The starting design was a 78-residue minibinder that lay with its first two helices, and the loop between them, against a bacterial BrnT family toxin. Nothing was measured in the laboratory: every structure and every effect described here was computed.

Target sequence: MKIDWDPAKAKANLFDHGIGFSEAATVLMDDQALTREDPDTVGEQRFVTLGMSATGALLVVVFTHREPDVYRIISAWKAHKRQRTQYEKARR

Starting binder sequence: QPIAQLSDSQLIDRLNRNGVTEMSDEIAAGIAEVILEVKAAAAGLPPPSPAEIQAFYEDFKALFRREAAEFVRRKRQQ

Structure prediction before any mutation:
Amino acid sequence: MKIDWDPAKAKANLFDHGIGFSEAATVLMDDQALTREDPDTVGEQRFVTLGMSATGALLVVVFTHREPDVYRIISAWKAHKRQRTQYEKARR
Amino acid sequence: QPIAQLSDSQLIDRLNRNGVTEMSDEIAAGIAEVILEVKAAAAGLPPPSPAEIQAFYEDFKALFRREAAEFVRRKRQQ
């Protein structure tokens, strides 16, 4: 598959959440990351990954899946306390 | 194991195992910059210069293309 994102959306996410998409993408290097499909999704599939970035920040990263095989980062932000507890309990 | 302690090949293997086998040069450069900055900080080194980032990106890109091609080739043989 190919990963991409909209540069304008990446800039907005950095302004709104303080997280760049280059850093957000590095959660795909965390083998302890938790990924699930968003059950409220209508239209294109959305996937939510809770994972550690290369900088050591625990992030929530939202992807959309597009045919033929593109995963697009659409948002990213720092995990809340509950999500951090979930991540720590799921560590293998 | 923290990402900063993994080799470039190990990081690329994780990307490939998550299905990432393609990215634009611009995206690869951004990811490479983040990796190098994190590894420099973990080693107690100053932030990398633009030239150091460019050199690392060239090496990372070459490794990613090679490893992704091998990963895809193995998958096709199944």
């Amino acid at each position: 598959m190919k990963i991409d994102w909209d540069p304008a959306k990446a800039k907005a996410n950095l302004f709104d959440h303080g997280i760049g998409f280059s850093e957000a993408a590095t959660v795909l290097m965390d083998d302890q990351a938790l990924t699930r499909e968003d059950p409220d999704t209508v239209g294109e599939q959305r996937f939510v990954t809770l994972g550690m970035s290369a900088t050591g920040a625990l992030l929530v990263v939202v992807f959309t899946h597009r045919e033929p095989d593109v995963y697009r980062i659409i948002s990213a932000w720092k995990a809340h306390k509950r999500q951090r507890t979930q991540y720590e309990k799921a560590r293998r | 194991q923290p990402i900063a302690q993994l080799s470039d090949s190990q990081l690329i293997d994780r990307l490939n195992r998550n299905g990432v086998t393609e990215m634009s040069d611009e995206i690869a450069a951004g990811i490479a910059e983040v990796i190098l900055e994190v590894k420099a900080a973990a080693a107690g080194l100053p932030p990398p210069s633009p030239a150091e980032i460019q050199a690392f990106y060239e090496d990372f890109k070459a490794l990613f293309r090679r490893e992704a091609a091998e990963f895809v080739r193995r998958k096709r043989q199944q």

Binder residues Ile3, Leu11, Arg14, Leu15 and Ile35 gathered around the target's Met29, while binder Asn18 hydrogen-bonded to the backbone of the neighbouring Leu28. The binder's connecting loop, from Gly19 to Glu22, ran beside the target's N-terminus. Along the second helix, Ile27 met target Asp4 and Trp5, Ile31 met target Ala25, Val34 met target Ser22, and Val38 met target Ala54 and Thr55.

## Trial 1: Val20

The predicted grip of the Val20→Leu variant on the target neither tightened nor loosened appreciably. In the connecting loop, valine had touched only target Ile3, whereas the longer leucine also reached Lys2 and Leu28. A backbone hydrogen bond between binder Glu22 and target Ile3 disappeared, perhaps offsetting the added packing. The starting design remained the parent sequence, the best so far and the basis for the next change.

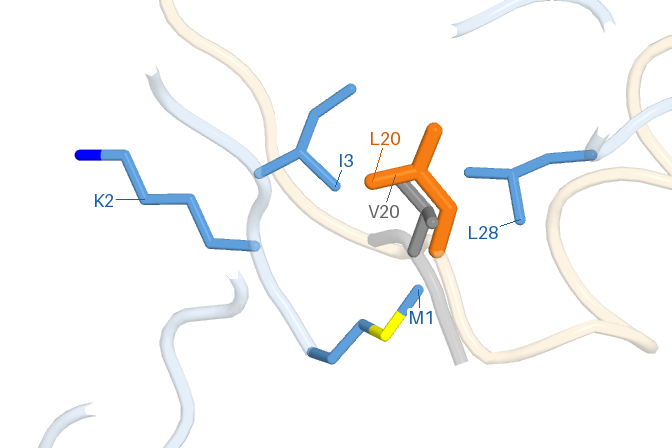
Val20→Leu beside target Met1, Lys2, Ile3 and Leu28, with the old side chain in gray, the new one in orange and target residues in blue. Throughout, dashed lines are the polar contacts of just the one model drawn; some don't hold up in repeat predictions, and the text doesn't count them.

## Trial 2: Arg14 and Val34

Bearing Arg14→Asn and Val34→Arg, the binder was predicted to bind far less strongly. Arg14, in the first helix, had formed a salt bridge with target Asp31 and a hydrogen bond to the backbone of target Met29, while Val34 had rested on target Ser22. The variant could not be placed reliably, and either the lost charge pairing or the new arginine's bulk may have been responsible.

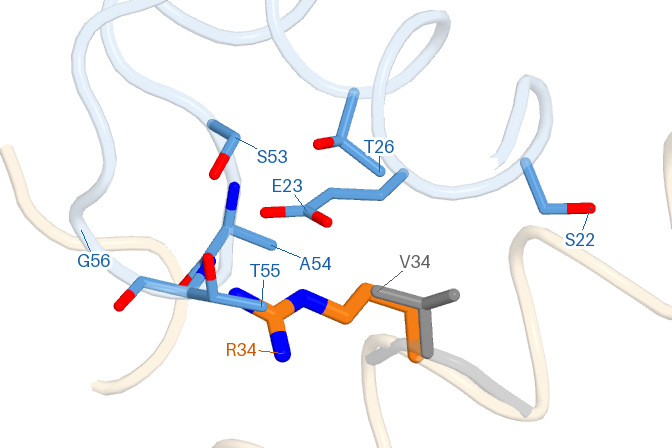
Val34→Arg, laid onto the parent's pose, near target Ser22, Glu23, Thr26, Ala54 and Thr55.

## Trial 3: Leu11 and Leu15

With Leu11→Tyr and Leu15→Ile applied to the first helix, modelled binding was reduced. Tyrosine kept position 11 against target Met29, but isoleucine touched only Met29 where Leu15 had also reached target Leu28. Binder Asn18 gained packing against that leucine. The branched isoleucine may have fitted this hydrophobic patch less well, although the tyrosine could also have been at fault.

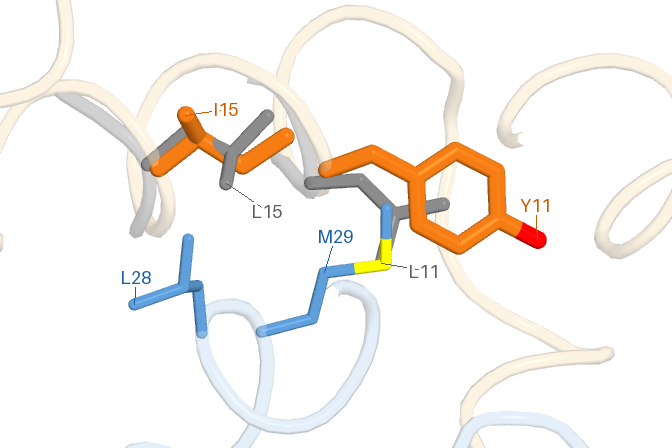
Leu15→Ile and Leu11→Tyr beside target Leu28 and Met29.

## Trial 4: Asn18 and Ile35

The computed grip of the variant carrying Asn18→Trp and Ile35→Tyr loosened greatly. Large aromatic rings replaced both the asparagine that had bonded to the backbone of target Leu28 and the isoleucine that had leaned on target Met29. Crowding was a plausible cause, but no dependable arrangement of the complex emerged to show it.

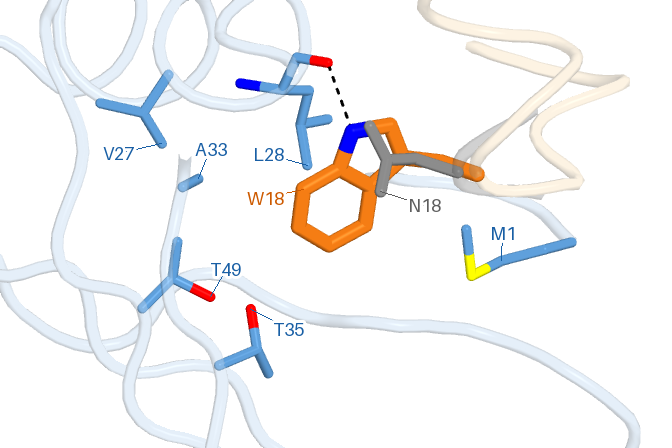
Asn18→Trp with target Met1, Val27, Leu28 and Thr35.

## Trial 5: Leu11 and Val20

Carrying Leu11→Ile and Val20→Met, the binder was expected to bind much less strongly. Ile11 still touched target Met29, and Met20 added target Leu28 to the existing contact with Ile3. Elsewhere, binder Arg14 lost its packing and salt bridge with target Asp31, and binder Glu22 lost its backbone bond to target Ile3. Binder Arg17 and Asn18 engaged Asp31 instead, apparently without making up the difference.

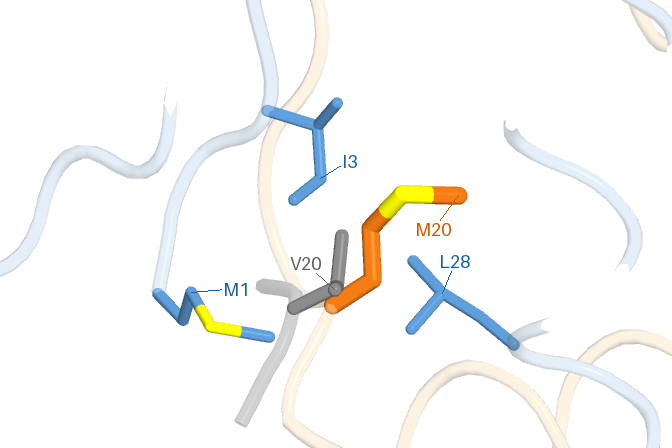
Val20→Met beside target Met1, Ile3 and Leu28.

## Trial 6: Leu15 and Ile35

With Leu15→Gly and Ile35→Val in place, predicted binding fell sharply. The original side chains had converged on target Met29 from different helices, with Leu15 also covering target Leu28. The variant's position was uncertain, but both changes removed hydrophobic surface, and glycine may also have destabilised the first helix.

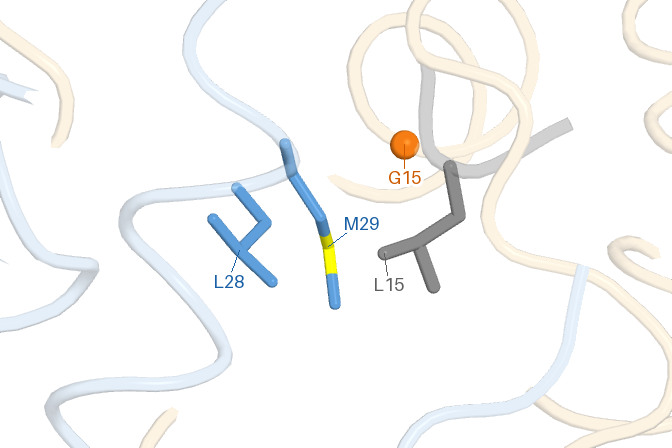
Leu15→Gly beside target Leu28 and Met29.

## Trial 7: Asn18 and Ile27

The modelled hold of the Asn18→Asp and Ile27→Leu variant slackened severely, and no trustworthy pose was obtained. Unlike asparagine, a charged aspartate side chain cannot donate a hydrogen bond, which may have broken the link to the backbone of target Leu28. Leucine might also have fitted target Asp4 and Trp5 less well than isoleucine had.

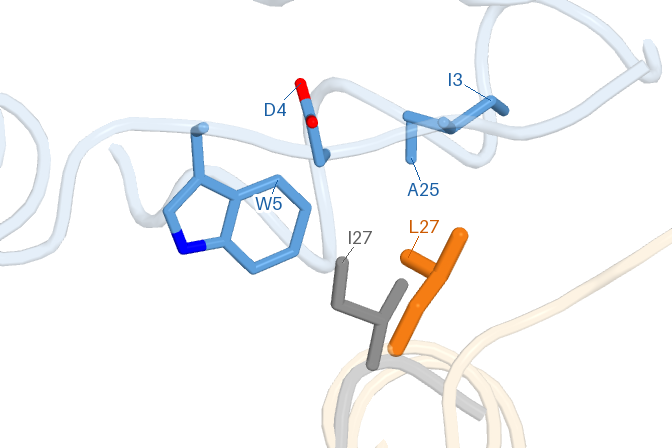
Ile27→Leu among target Ile3, Asp4, Trp5 and Ala25.

## Trial 8: Ile3 and Val38

Bearing Ile3→Leu and Val38→Asn, the binder was predicted to bind more strongly. Near the binder's N-terminus, leucine touched target Met29 and Ala54 as isoleucine had. Asn38 preserved valine's packing against target Ala54 and Thr55 and added a hydrogen bond to the Ala54 backbone. Either that bond or a better-seated leucine could have helped, and both changes entered the parent sequence.

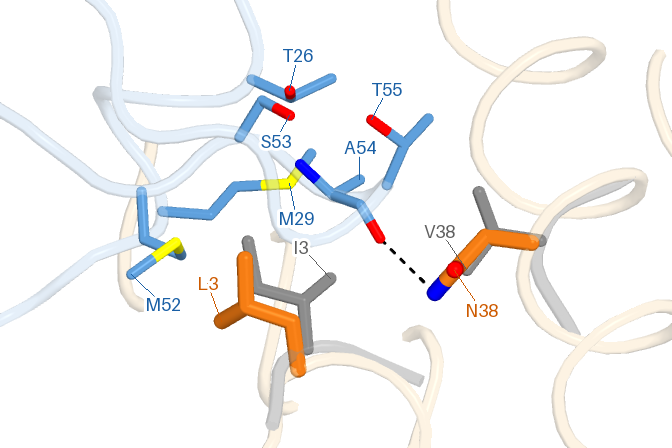
Ile3→Leu and Val38→Asn near target Met29, Ser53, Ala54 and Thr55.

## Trial 9: Ile31

With Ile31→Thr applied, computed binding was greatly reduced. Isoleucine had projected from the second helix onto target Ala25. Although the variant could not be positioned with any certainty, this lone change suggested that the site needed a larger or less polar side chain than threonine.

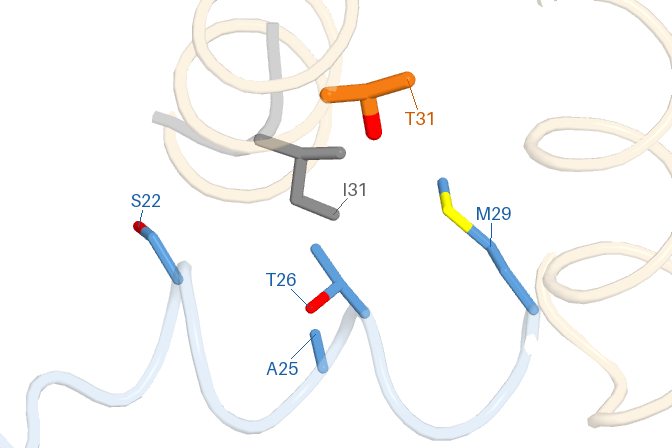
Ile31→Thr, laid onto the parent's pose, with target Ser22, Ala25, Thr26 and Met29.

## Trial 10: Val34

The predicted grip of the Val34→Ala variant loosened drastically. In the parent sequence, valine lay against target Ser22 and Glu23, whereas alanine only grazed target Thr26, Ala54 and Thr55. Binder Ile31 picked up a contact with Thr26, but valine's bulk was seemingly needed to fill the space against the target helix.

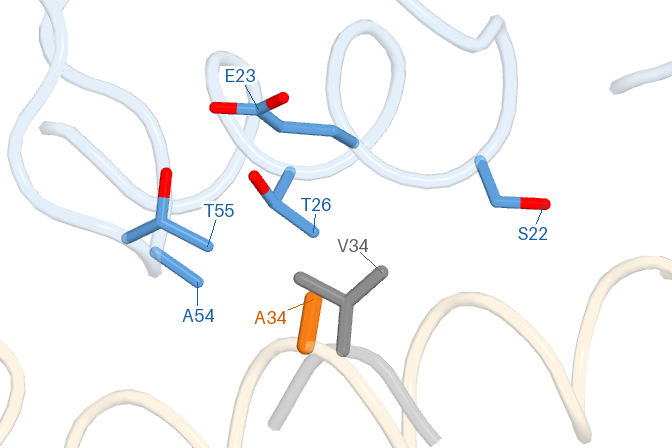
Val34→Ala among target Ser22, Glu23, Thr26, Ala54 and Thr55.

## Trial 11: Asn18

Carrying Asn18→Trp alone, the binder was expected to bind far less strongly. Tryptophan retained both the backbone hydrogen bond and the packing with target Leu28, and it extended to target Thr35 and Tyr71. These contacts did not explain the loss, but they showed that a wider footprint need not improve a design.

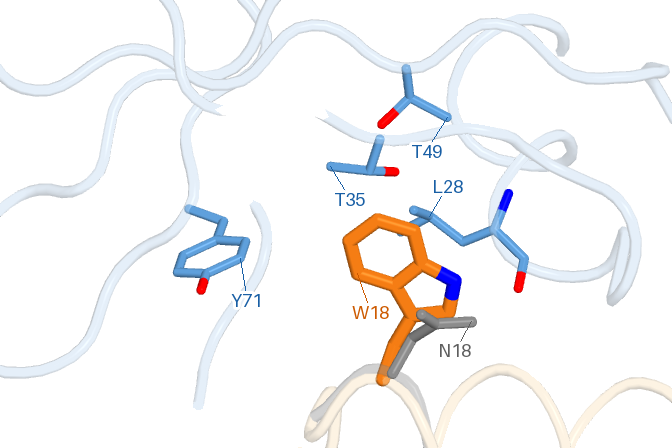
Asn18→Trp beside target Leu28, Thr35, Thr49 and Tyr71.

## Trial 12: Leu3 and Asn38

With Leu3→Gln and Asn38→Arg introduced, modelled binding declined. Glutamine stayed on target Met29 but traded packing against target Ala54 for a hydrogen bond to the backbone of target Met52. Arginine kept asparagine's contacts and also bonded to the backbone of target Thr55. The new bonds may not have repaid the cost of removing water from these long, polar side chains.

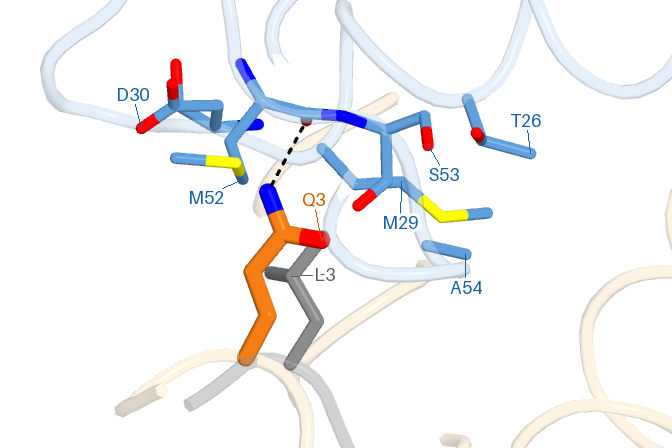
Leu3→Gln near target Met29, Met52, Ser53 and Ala54.

## Trial 13: Glu37 and Ala68

The computed grip of the Glu37→Arg and Ala68→Ser variant tightened. Neither position, in the second and third helices respectively, made a persistent contact with the target before or after, so direct contacts offered no explanation. The charge reversal might have suited the acidic residues around the target site, but it was not tested alone. Both changes joined the parent sequence.

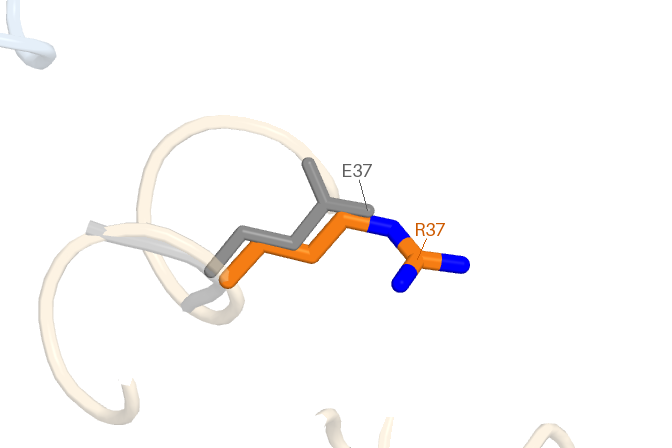
Glu37→Arg, with no target residue close enough to be drawn.

## Trial 14: Asn18 and Ile27

Bearing Asn18→Asp and Ile27→Lys, the binder was predicted to bind much more weakly. Aspartate lost the hydrogen bond to target Leu28 and merely brushed that residue and target Tyr71. Lysine formed a salt bridge with target Asp4 and still touched Trp5, but gave up isoleucine's packing against target Ile3 and Asp4. The new charge pair appeared insufficient to cover the combined losses.

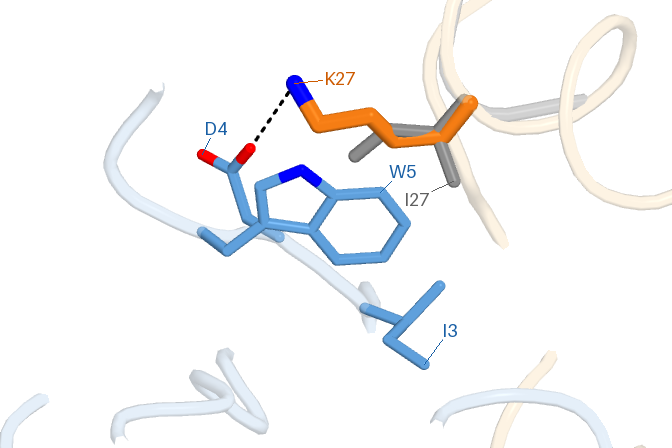
Ile27→Lys beside target Ile3, Asp4 and Trp5.

## Trial 15: Asn38

With Asn38→Ala applied, predicted binding was enhanced. Alanine remained against target Ala54 without the hydrogen bond to its backbone, and binder Leu3 gained a contact with target Ser53. The bond therefore seemed dispensable, and a small, helix-favouring residue may have let the binder settle more comfortably against this target loop. Ala38 was carried forward in the parent sequence.

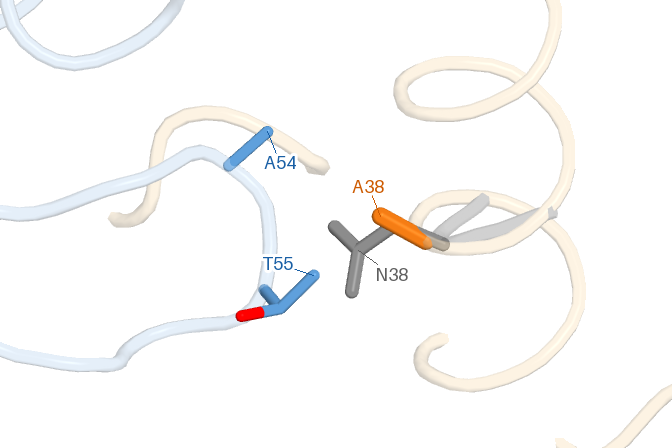
Asn38→Ala beside target Ala54 and Thr55.

## Trial 16: Ile27

The modelled hold of the Ile27→Ala variant loosened. Isoleucine had spanned target Ile3, Asp4 and Trp5, whereas alanine reached only Trp5, and binder Met23 also lost touch with target Ile3. Binder Ser24 gained a backbone bond to that residue, and binder Glu26 and Val34 met target Pro7 and Thr26 respectively. These adjustments apparently could not replace the missing hydrophobic packing.

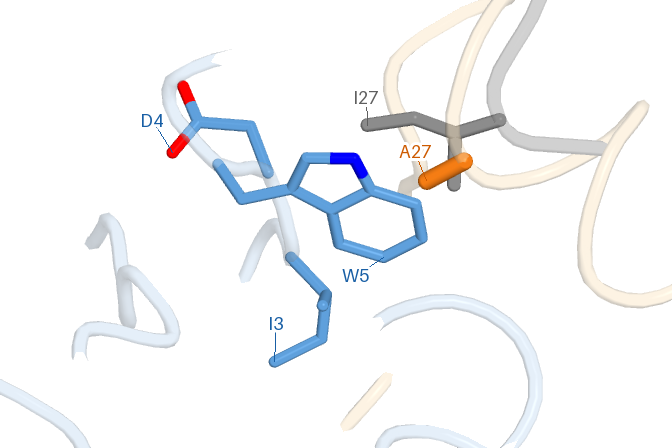
Ile27→Ala beside target Ile3, Asp4 and Trp5.

## Trial 17: Ile31

Carrying Ile31→Thr on the updated parent sequence, the binder was again expected to bind far less strongly. Isoleucine's packing against target Ala25 gave way to glancing contacts with target Ser22, Ala25, Thr26 and Met29. Threonine probably left this site underfilled and placed a hydroxyl where a nonpolar group was preferred.

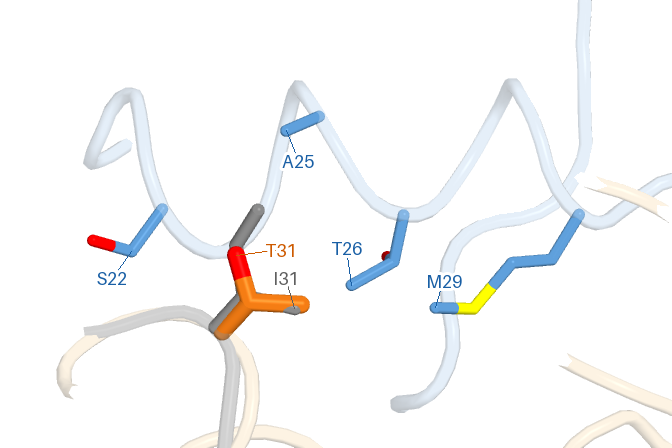
Ile31→Thr among target Ser22, Ala25, Thr26 and Met29.

## Trial 18: Thr21 and Ala38

With Thr21→Trp and Ala38→Thr in place, computed binding was reduced. In the connecting loop, tryptophan kept the main-chain pairing with target Met1 but lost the bond that threonine's side chain had made to that backbone. Thr38 still touched target Ala54, although binder Leu3 no longer reached target Ser53. Either loss could have mattered, and the parent sequence was retained.

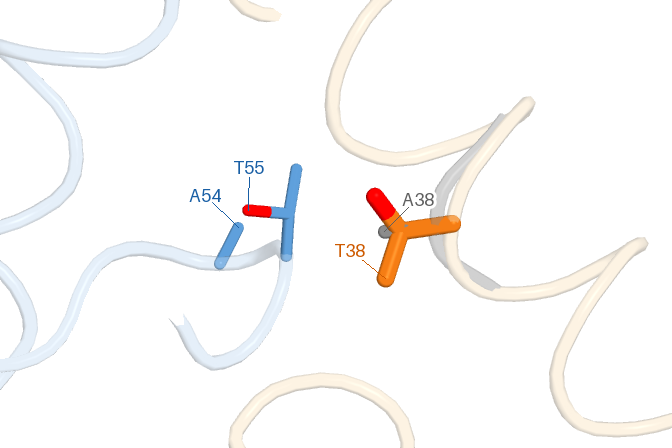
Ala38→Thr beside target Ala54 and Thr55.

## The resulting design

The best design carried Ile3→Leu, Glu37→Arg, Val38→Ala (by way of asparagine) and Ala68→Ser. Its interface was modelled with confidence, and its predicted binding was far stronger than that of the starting design.

Final binder sequence: QPLAQLSDSQLIDRLNRNGVTEMSDEIAAGIAEVILRAKAAAAGLPPPSPAEIQAFYEDFKALFRRESAEFVRRKRQQ

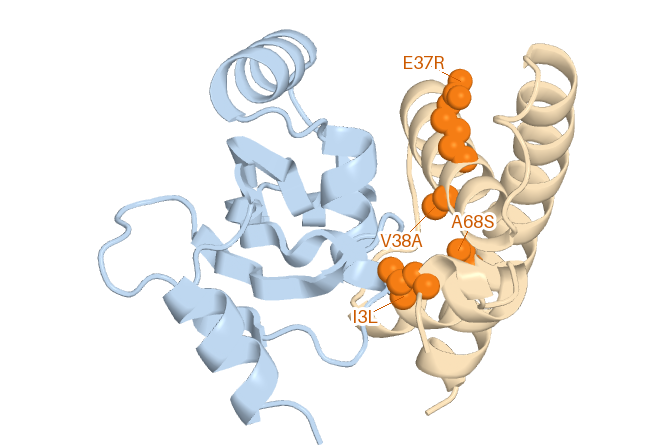
The whole final complex, with the target in pale blue, the binder in pale orange and the side chains that differ from the start as orange spheres.

## What the target favoured

The predictions favoured an aliphatic surface around target Ala25, Leu28 and Met29, supplied by binder Leu3, Leu11, Leu15, Ile31 and Ile35, and flanked by Ile27 and Val34. The clearest evidence concerned binder Ile27, Ile31 and Val34, where a smaller side chain alone weakened predicted binding, severely so at the latter two. The other positions in this group were changed only in pairs. At binder position 38, facing target Ala54, a small alanine was preferred to a hydrogen-bonding asparagine.

Around this core, the favoured designs kept binder Arg14 paired with target Asp31, a compact, neutral Asn18 bonded to the backbone of target Leu28, and the loop from Gly19 to Glu22 bonded along the target's N-terminus. Binder Arg37 and Ser68 were favoured as a pair, for reasons that remained unclear. The predictions argued against shrinking the core side chains, against tryptophan at position 18 and, less directly, against aspartate there. They also gave no support to trading hydrophobic packing for an extra hydrogen bond or salt bridge.